# Antibody substitutions against beta-hydroxyacyl-ACP dehydratase

The target is beta-hydroxyacyl-ACP dehydratase from Bacteroidota.

Target sequence: MLTGDFFNIENLSQDNGSIKADIRLNAGHRIYSGHFPGMPVVPGVCQILIIKEVLCSCESDPALLSEAKVCKFINMMNPSDVSGLTCAITREELPGGGISFSGTLSDTNRTYLKIKGILRKENG

Starting antibody Fv, numbered sequentially along each chain: VH: EVQLVESGGGLVQPGGSLRLSCAASGFTYRFRLMSWVRQAPGKGLEWVASIYIYKGTTDYADSVKGRFTISADTSKNTAYLQMNSLRAEDTAVYYCARAYSVGAPFVLWGQGTLVTVSS VL: DIQMTQSPSSLSASVGDRVTITCRASQDISDYLAWYQQKPGKAPKLLIYSASRLQSGVPSRFSGSGSGTDFTLTISSLQPEDFATYYCQQTYSFPLTFGQGTKVEIK

Computed backbone of the complex, before any changes:
Amino acid sequence: MLTGDFFNIENLSQDNGSIKADIRLNAGHRIYSGHFPGMPVVPGVCQILIIKEVLCSCESDPALLSEAKVCKFINMMNPSDVSGLTCAITREELPGGGISFSGTLSDTNRTYLKIKGILRKENG
Amino acid sequence: EVQLVESGGGLVQPGGSLRLSCAASGFTYRFRLMSWVRQAPGKGLEWVASIYIYKGTTDYADSVKGRFTISADTSKNTAYLQMNSLRAEDTAVYYCARAYSVGAPFVLWGQGTLVTVSS
Amino acid sequence: DIQMTQSPSSLSASVGDRVTITCRASQDISDYLAWYQQKPGKAPKLLIYSASRLQSGVPSRFSGSGSGTDFTLTISSLQPEDFATYYCQQTYSFPLTFGQGTKVEIK
């Protein structure tokens, strides 16, 4: 369910701690079958998973854990109304070995999610 | 940063076999679609086969179905193309190429390995 | 199978010219269309994806347009390093298919 079924990364670029990923949503995914017909909504937990998957796919150490510190859902995301969904992340290594990040999900018209958090190594 | 390196090309007689490898020299877990694309001398690009890494689903061009097998070893970040019953028409430079997913473009290409099928 | 037809097969142009290459799909592929540049002896390089999105590191003189069946690659002011062969490719469905290529030569 995480990657490849619900959403797909179409392309990704990195530059000095900035990550930008172009996302294609699968609007026909079965997660929407339990929602109100005609007004499907991408669940908030799935939006957070998009951010985490993009960030973790760029890390060289897959043992990192993620922790959301602040999460703000700004607009409802209808998978049929999204035009060019982009995941933008900035990250910075912390002195103690963790990674601080800020992320957004947005399209050409609106922002859906702003998030800040920390990735930490599991055994650290 | 991430580089793909093909190997295993060479000269082989018709009816022979070769196994091509495509190894990544960096961290490539995010590229889930691995493909082989070939180019005959003086000709255009032809898609050959794809594997969606982690699900293992495979697709083949009609010209190679039943003769070629694509596979991957995700622990080694390496994809393979087993080529059997080779024909003169299979002579080409074979590129490996990666995309983030099905439906995405080939963002990463190797430098190619030459396969020559000749008596 | 989805056939991709490029026009022209080749063209001659001068530095500074605006160059337009077209690609037609045999069926609706939405915006699942990529453009590649290939120089002799080298692997293809991605220029445009999703019909109109510019790949990172590609100069802004390259642009793409179209949706459905008709697509265009435009080079707004041709540079010496742009003399190459260009391929379109549909990413919509297997078997994945490329156009036959367009060779851009110096006049």

All structures and binding effects here are computed, so experiments might show something different.

## Heavy-chain Ser101 to Met and Gly103 to Val, light-chain Arg53 to Thr

Do these three substitutions send predicted binding up or down, or leave it flat? Far down, so the starting design remains the reference, the best design so far.

In the reference, heavy-chain Ser101 touches target Asn8 and hydrogen-bonds to the Ile9 backbone, heavy-chain Gly103 grazes target Glu10, and light-chain Arg53 forms a salt bridge with target Asp22. The variant cannot be placed reliably. Added bulk or lost polar bonds could be responsible, but no single substitution can be blamed.

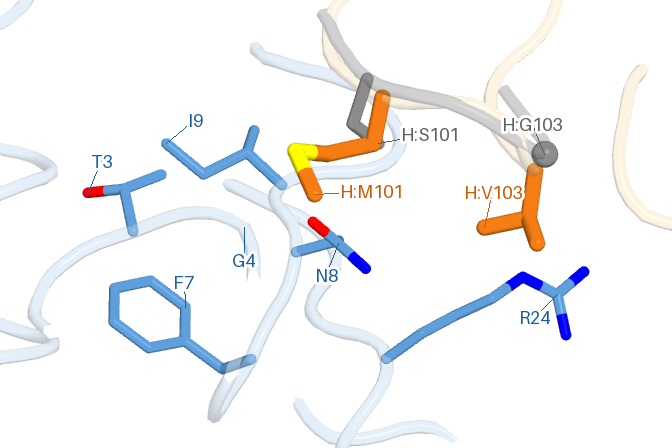
Heavy-chain Ser101 to Met and Gly103 to Val are overlaid on the reference pose, with old side chains gray, new ones orange, and target residues, including Asn8 and Ile9, blue. Only one of the repeated predictions is pictured each time, with dashes for its possible hydrogen bonds; the text goes by what most predictions agree on, which may be fewer bonds.

## Light-chain Asp31 to Tyr

Does light-chain Asp31 to Tyr impair binding? Yes, predicted binding is severely impaired, and the reference stands.

The aspartate forms a salt bridge with target Arg24, whereas the variant has no dependable pose. A bulky, neutral tyrosine cannot replace that charge pairing, which may explain the loss.

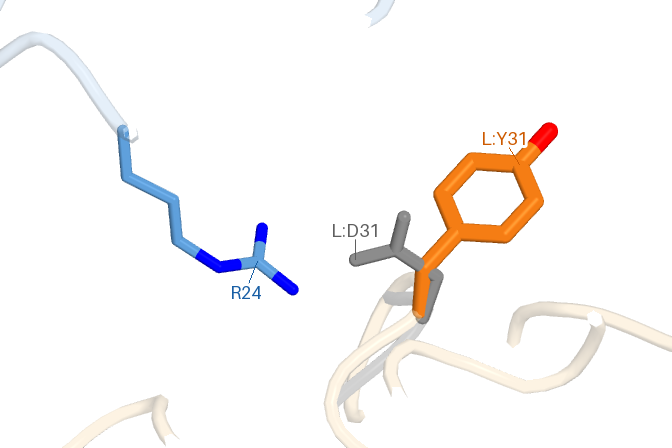
Light-chain Asp31 to Tyr is overlaid on the reference pose beside target Arg24.

## Heavy-chain Arg32 to Tyr

Does heavy-chain Arg32 to Tyr make a better or a worse binder? A better one, by prediction, and it becomes the reference.

The arginine rests against target Thr3 and pairs with Glu53, while the tyrosine makes no lasting contact. Nearby, heavy-chain Tyr29 gains target Ile9, and heavy-chain Phe31 gains target Met1 and Ser57. Heavy-chain Phe27 and Tyr100 lose target Ser60 and Glu10, respectively. The benefit may come from the surrounding loop settling differently, outweighing the lost salt bridge.

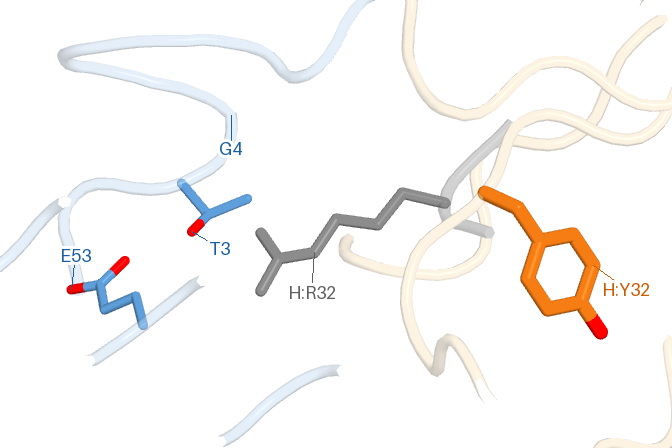
Heavy-chain Arg32 to Tyr is shown with target Thr3, Gly4 and Glu53.

## Heavy-chain Tyr29 to Pro, Tyr52 to Asp and Tyr54 to Thr

Should we expect these substitutions to boost binding? Yes, a boost is predicted, and all three enter the reference.

Heavy-chain Tyr29 lies against target Ile9, Leu12 and Ser57; proline only brushes Ser57. Heavy-chain Tyr52 skims target Gly4 and Asn8; aspartate holds no contact. Heavy-chain Tyr54 leans on target Met1; threonine just reaches Met1 and Thr3.

Meanwhile, heavy-chain Phe27 gains target Gln14 and Cys58, and heavy-chain Arg30 gains target Cys56. Removing large rings may let neighbors fit better, though the individual contributions are unknown.

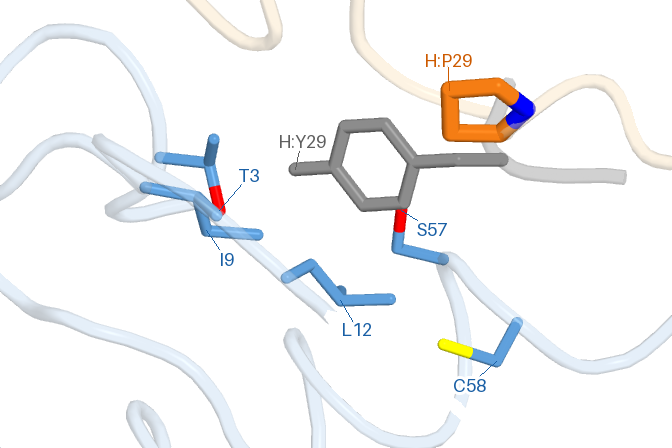
Heavy-chain Tyr29 to Pro is shown with target Ile9, Leu12, Ser57 and Cys58.

## Heavy-chain Pro105 to His

Is heavy-chain Pro105 to His expected to enhance or reduce affinity? It is expected to reduce it greatly, so proline stays.

Proline lightly touches target Glu10, while histidine presses against it and hydrogen-bonds to its backbone. However, heavy-chain Ala104 loses that same glutamate, and heavy-chain Phe27 trades target Gln14 for Leu12. Proline's rigidity may support a loop shape worth more than the added bond.

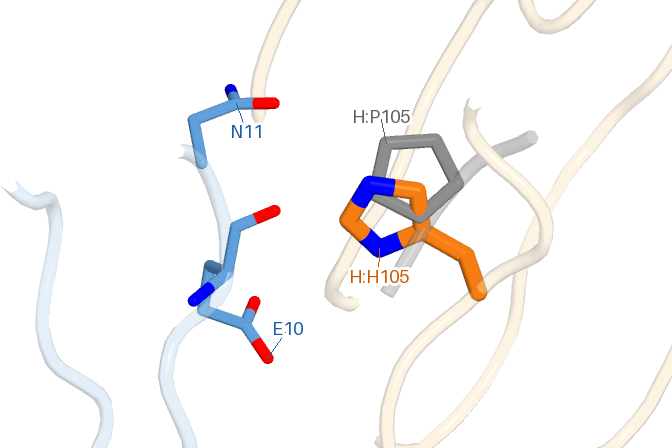
Heavy-chain Pro105 to His appears beside target Glu10 and Asn11.

## Heavy-chain Phe31 to Met

Is predicted binding up, down or flat with heavy-chain Phe31 to Met? Up, and this variant becomes the reference.

Phenylalanine contacts target Met1, Thr3 and Ser57, while methionine has no stable partner. Heavy-chain Phe27 exchanges target Gln14 for Glu59 and Ser60, and heavy-chain Pro29 gains target Leu12. Heavy-chain Arg30 and Lys55 lose packing against target Cys56 and Gly4, respectively. A flexible side chain in place of the ring plausibly lets the loop seat better.

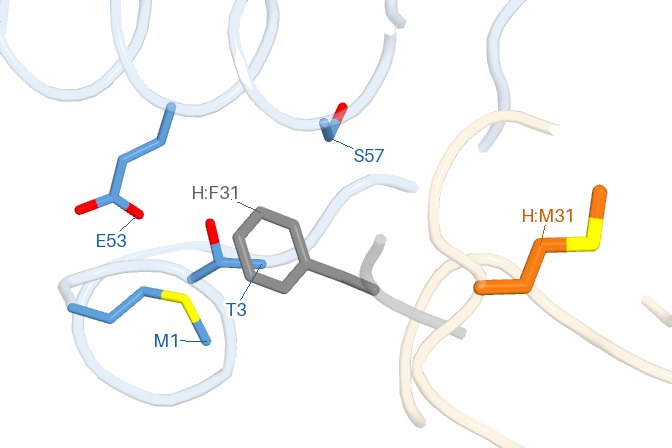
Heavy-chain Phe31 to Met is shown with target Met1, Thr3, Glu53 and Ser57.

## Heavy-chain Tyr32 to Gln, light-chain Tyr32 to Phe and Ser50 to Gly

Does this combination impair binding? Yes, modelled binding is impaired, and the reference is unchanged.

By now, heavy-chain Tyr32 rests on target Met1 and Thr3; glutamine merely grazes target Gly4 and Asn8. Light-chain Ser50 hydrogen-bonds to target Glu10 and Arg24, and glycine loses both bonds. Light-chain Phe32 keeps tyrosine's contact with target Arg24. Heavy-chain Arg30, Thr54 and Lys55 also lose contacts. The missing heavy-chain ring and serine hydroxyl are plausible causes, but this trial cannot separate them.

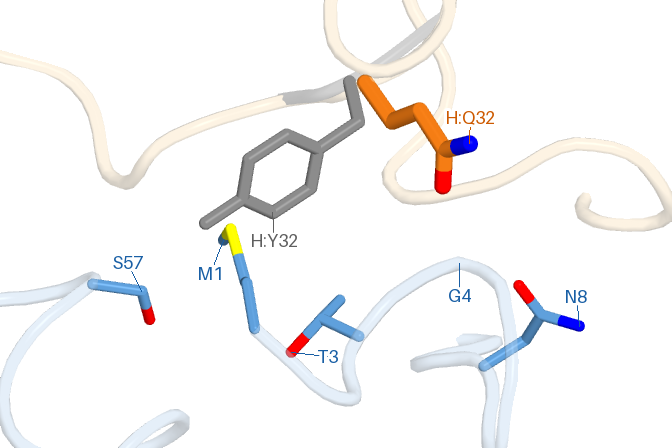
Heavy-chain Tyr32 to Gln appears with target Met1, Thr3, Gly4 and Asn8.

## Heavy-chain Tyr100 to Asp and Gly103 to Ala, light-chain Tyr32 to Phe

Do these substitutions give a better or a worse binder? A far worse one in the prediction, so none is kept.

In the reference, heavy-chain Tyr100 covers target Ile9, Asn11 and Leu12, heavy-chain Gly103 brushes target Glu10, and light-chain Tyr32 meets target Arg24. No reliable pose emerges for the variant. A short, charged aspartate seems poorly suited to the partly hydrophobic patch, although the other substitutions may contribute.

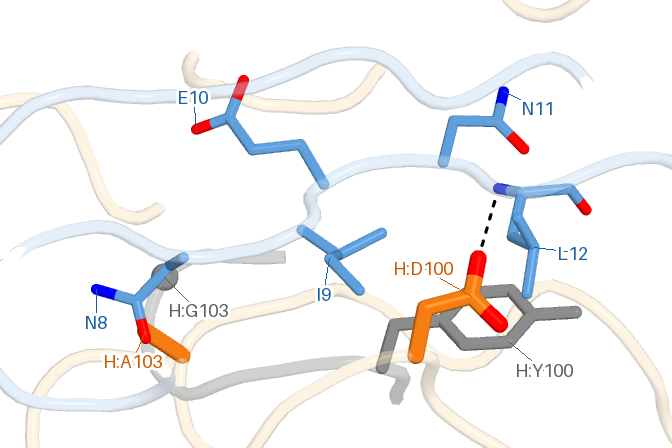
Heavy-chain Tyr100 to Asp and Gly103 to Ala are shown with target Asn8 through Leu12.

## Heavy-chain Arg30 to Ser

Should we expect heavy-chain Arg30 to Ser to boost binding? No, expect a steep decline; the reference keeps arginine.

Arginine lies against target Ser57, and their backbones share a hydrogen bond. Serine scarcely reaches that residue. Heavy-chain Pro29 loses target Leu12 and Cys58, and heavy-chain Tyr32 loses target Thr3, while heavy-chain Met31 gains target Met1 and Thr3. This suggests that the long side chain helps position the whole loop, backbone included.

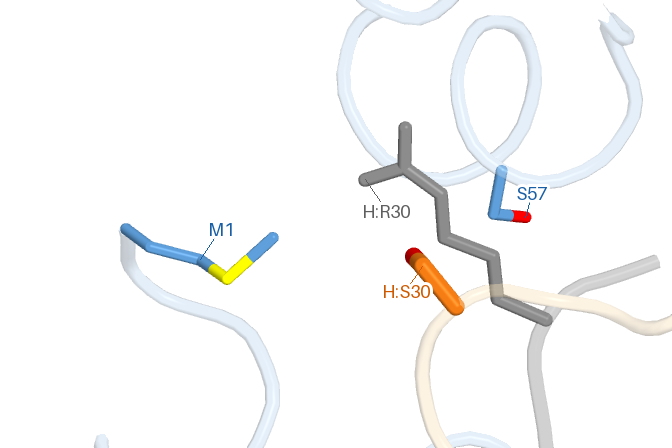
Heavy-chain Arg30 to Ser appears with target Met1 and Ser57.

## Heavy-chain Tyr100 to Leu

Is heavy-chain Tyr100 to Leu expected to enhance or reduce affinity? A large reduction is expected, so tyrosine stays.

Both residues touch target Ile9, Asn11 and Leu12, so the local contacts do not explain the result. Elsewhere, heavy-chain Pro29 loses target Leu12 and Cys58, and heavy-chain Arg30 loses its backbone bond, although heavy-chain Met31 and light-chain Arg53 gain packing. The broad, flat ring may support the neighboring loop's fit in a way branched leucine cannot.

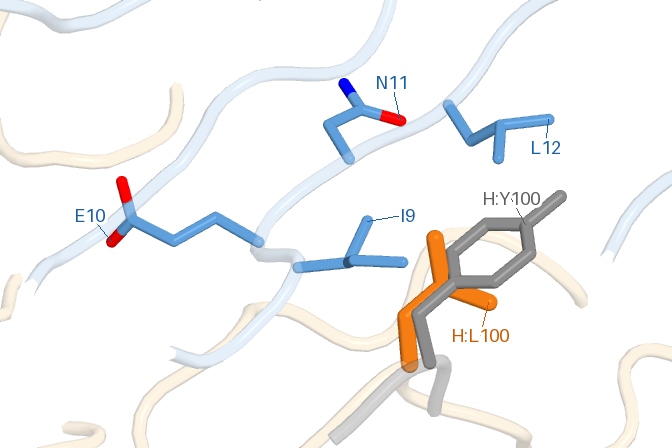
Heavy-chain Tyr100 to Leu is shown with target Ile9 through Leu12.

## Heavy-chain Thr54 to Ser

Does heavy-chain Thr54 to Ser move predicted binding up, down or not at all? Sharply down, and the reference stands.

In the reference, threonine sits against target Met1 and Gly4; serine keeps neither contact. Heavy-chain Phe27 loses target Glu59 and Ser60, and heavy-chain Pro29 loses target Leu12, while heavy-chain Arg30 and Met31 gain target Cys56 and Met1, respectively. Threonine's extra methyl group may steady this edge of the interface.

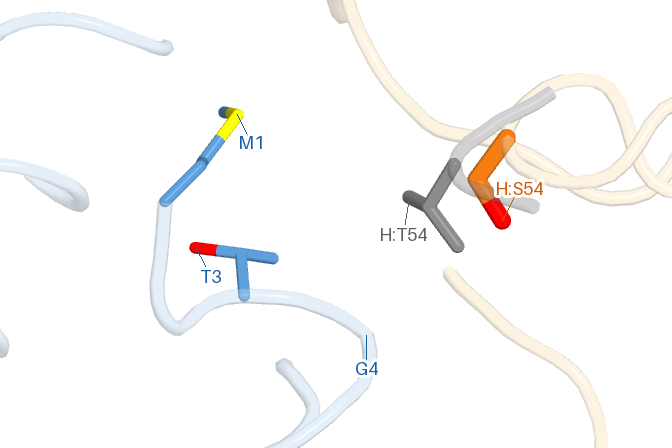
Heavy-chain Thr54 to Ser appears beside target Met1, Thr3 and Gly4.

## Heavy-chain Ser101 to Asn

Does heavy-chain Ser101 to Asn impair binding? No, predicted binding is about the same, and the reference keeps serine.

Asparagine packs less against target Ile9 but preserves the hydrogen bond to its backbone and the contact with target Asn8. Either compact polar residue appears able to do this job.

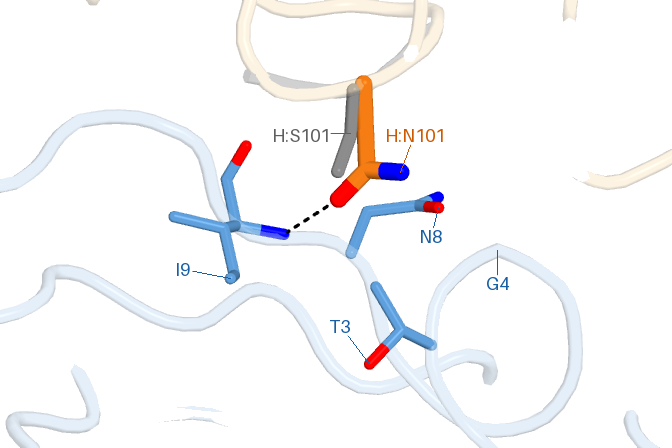
Heavy-chain Ser101 to Asn is shown with target Thr3, Gly4, Asn8 and Ile9.

## Heavy-chain Tyr32 to Phe

Does heavy-chain Tyr32 to Phe make a better or a worse binder? Neither; computed binding stays comparable, and tyrosine is retained.

Both rings rest on target Met1 and Thr3, which suggests that the hydroxyl adds little here.

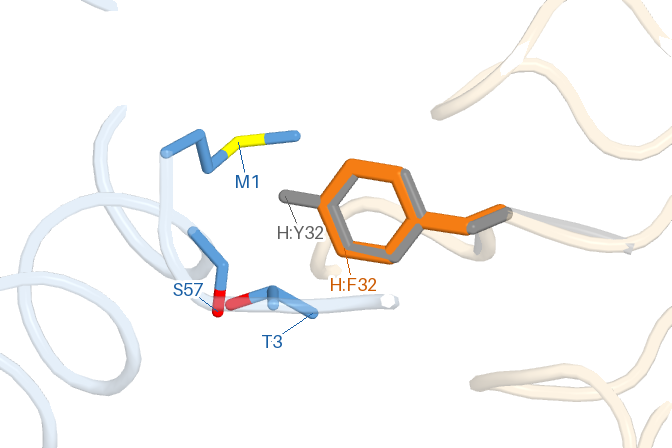
Heavy-chain Tyr32 to Phe appears with target Met1, Thr3 and Ser57.

## Heavy-chain Gly103 to Ser

Should we expect heavy-chain Gly103 to Ser to boost binding? No, expect essentially no change; glycine stays.

Each residue only skims target Glu10, so a small side chain seems tolerated. Valine and alanine appear here only alongside other substitutions, leaving their own effects unknown.

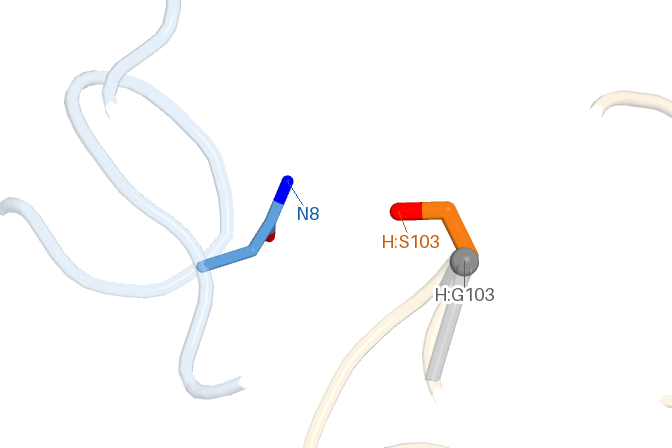
Heavy-chain Gly103 to Ser is shown with target Asn8.

## What the predictions favor

The best design carries heavy-chain Tyr29 to Pro, Phe31 to Met, Arg32 to Tyr, Tyr52 to Asp and Tyr54 to Thr. It is predicted to bind far better than the start, with a confidently modelled interface.

Final sequence: VH: EVQLVESGGGLVQPGGSLRLSCAASGFTPRMYLMSWVRQAPGKGLEWVASIDITKGTTDYADSVKGRFTISADTSKNTAYLQMNSLRAEDTAVYYCARAYSVGAPFVLWGQGTLVTVSS VL: DIQMTQSPSSLSASVGDRVTITCRASQDISDYLAWYQQKPGKAPKLLIYSASRLQSGVPSRFSGSGSGTDFTLTISSLQPEDFATYYCQQTYSFPLTFGQGTKVEIK

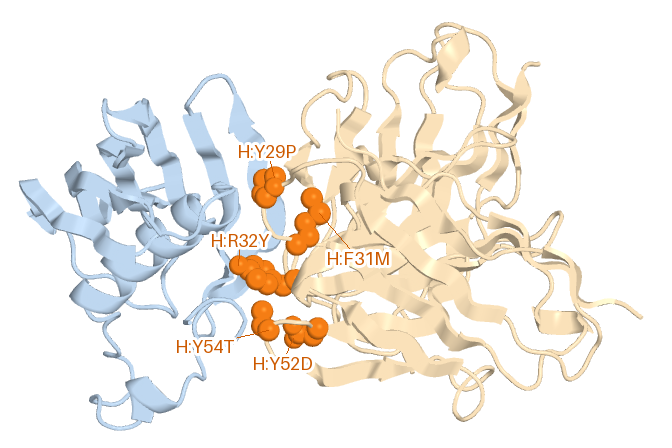
The final complex shows the target in pale blue and the antibody in pale orange, with substituted side chains as orange spheres.

Along the target strand from Asn8 to Leu12, the predictions favor the aromatic heavy-chain Tyr100, a compact hydrogen-bonding Ser or Asn at 101, and a rigid Pro105. Near target Met1 to Gly4, they favor Tyr or Phe at heavy-chain 32 and the branched Thr54. Heavy-chain Phe27, Pro29 and the long Arg30 cover target Ser57 to Ser60, with Met preferred over Phe at heavy-chain 31.

The favored light chain keeps its charge pairs, Asp31 with target Arg24 and Arg53 with target Asp22, plus hydrogen bonds from its Tyr49, Ser50 and Gln55. Of these, only Asp31 is tested alone.

The predictions argue against shrinking heavy-chain Arg30, Thr54 or Tyr100, placing histidine at heavy-chain 105, or replacing light-chain Asp31 with tyrosine. All three shrinking substitutions tested alone at those positions cost heavy-chain Pro29 its contact with target Leu12, so judge each substitution by the whole interface as well as by its own contacts.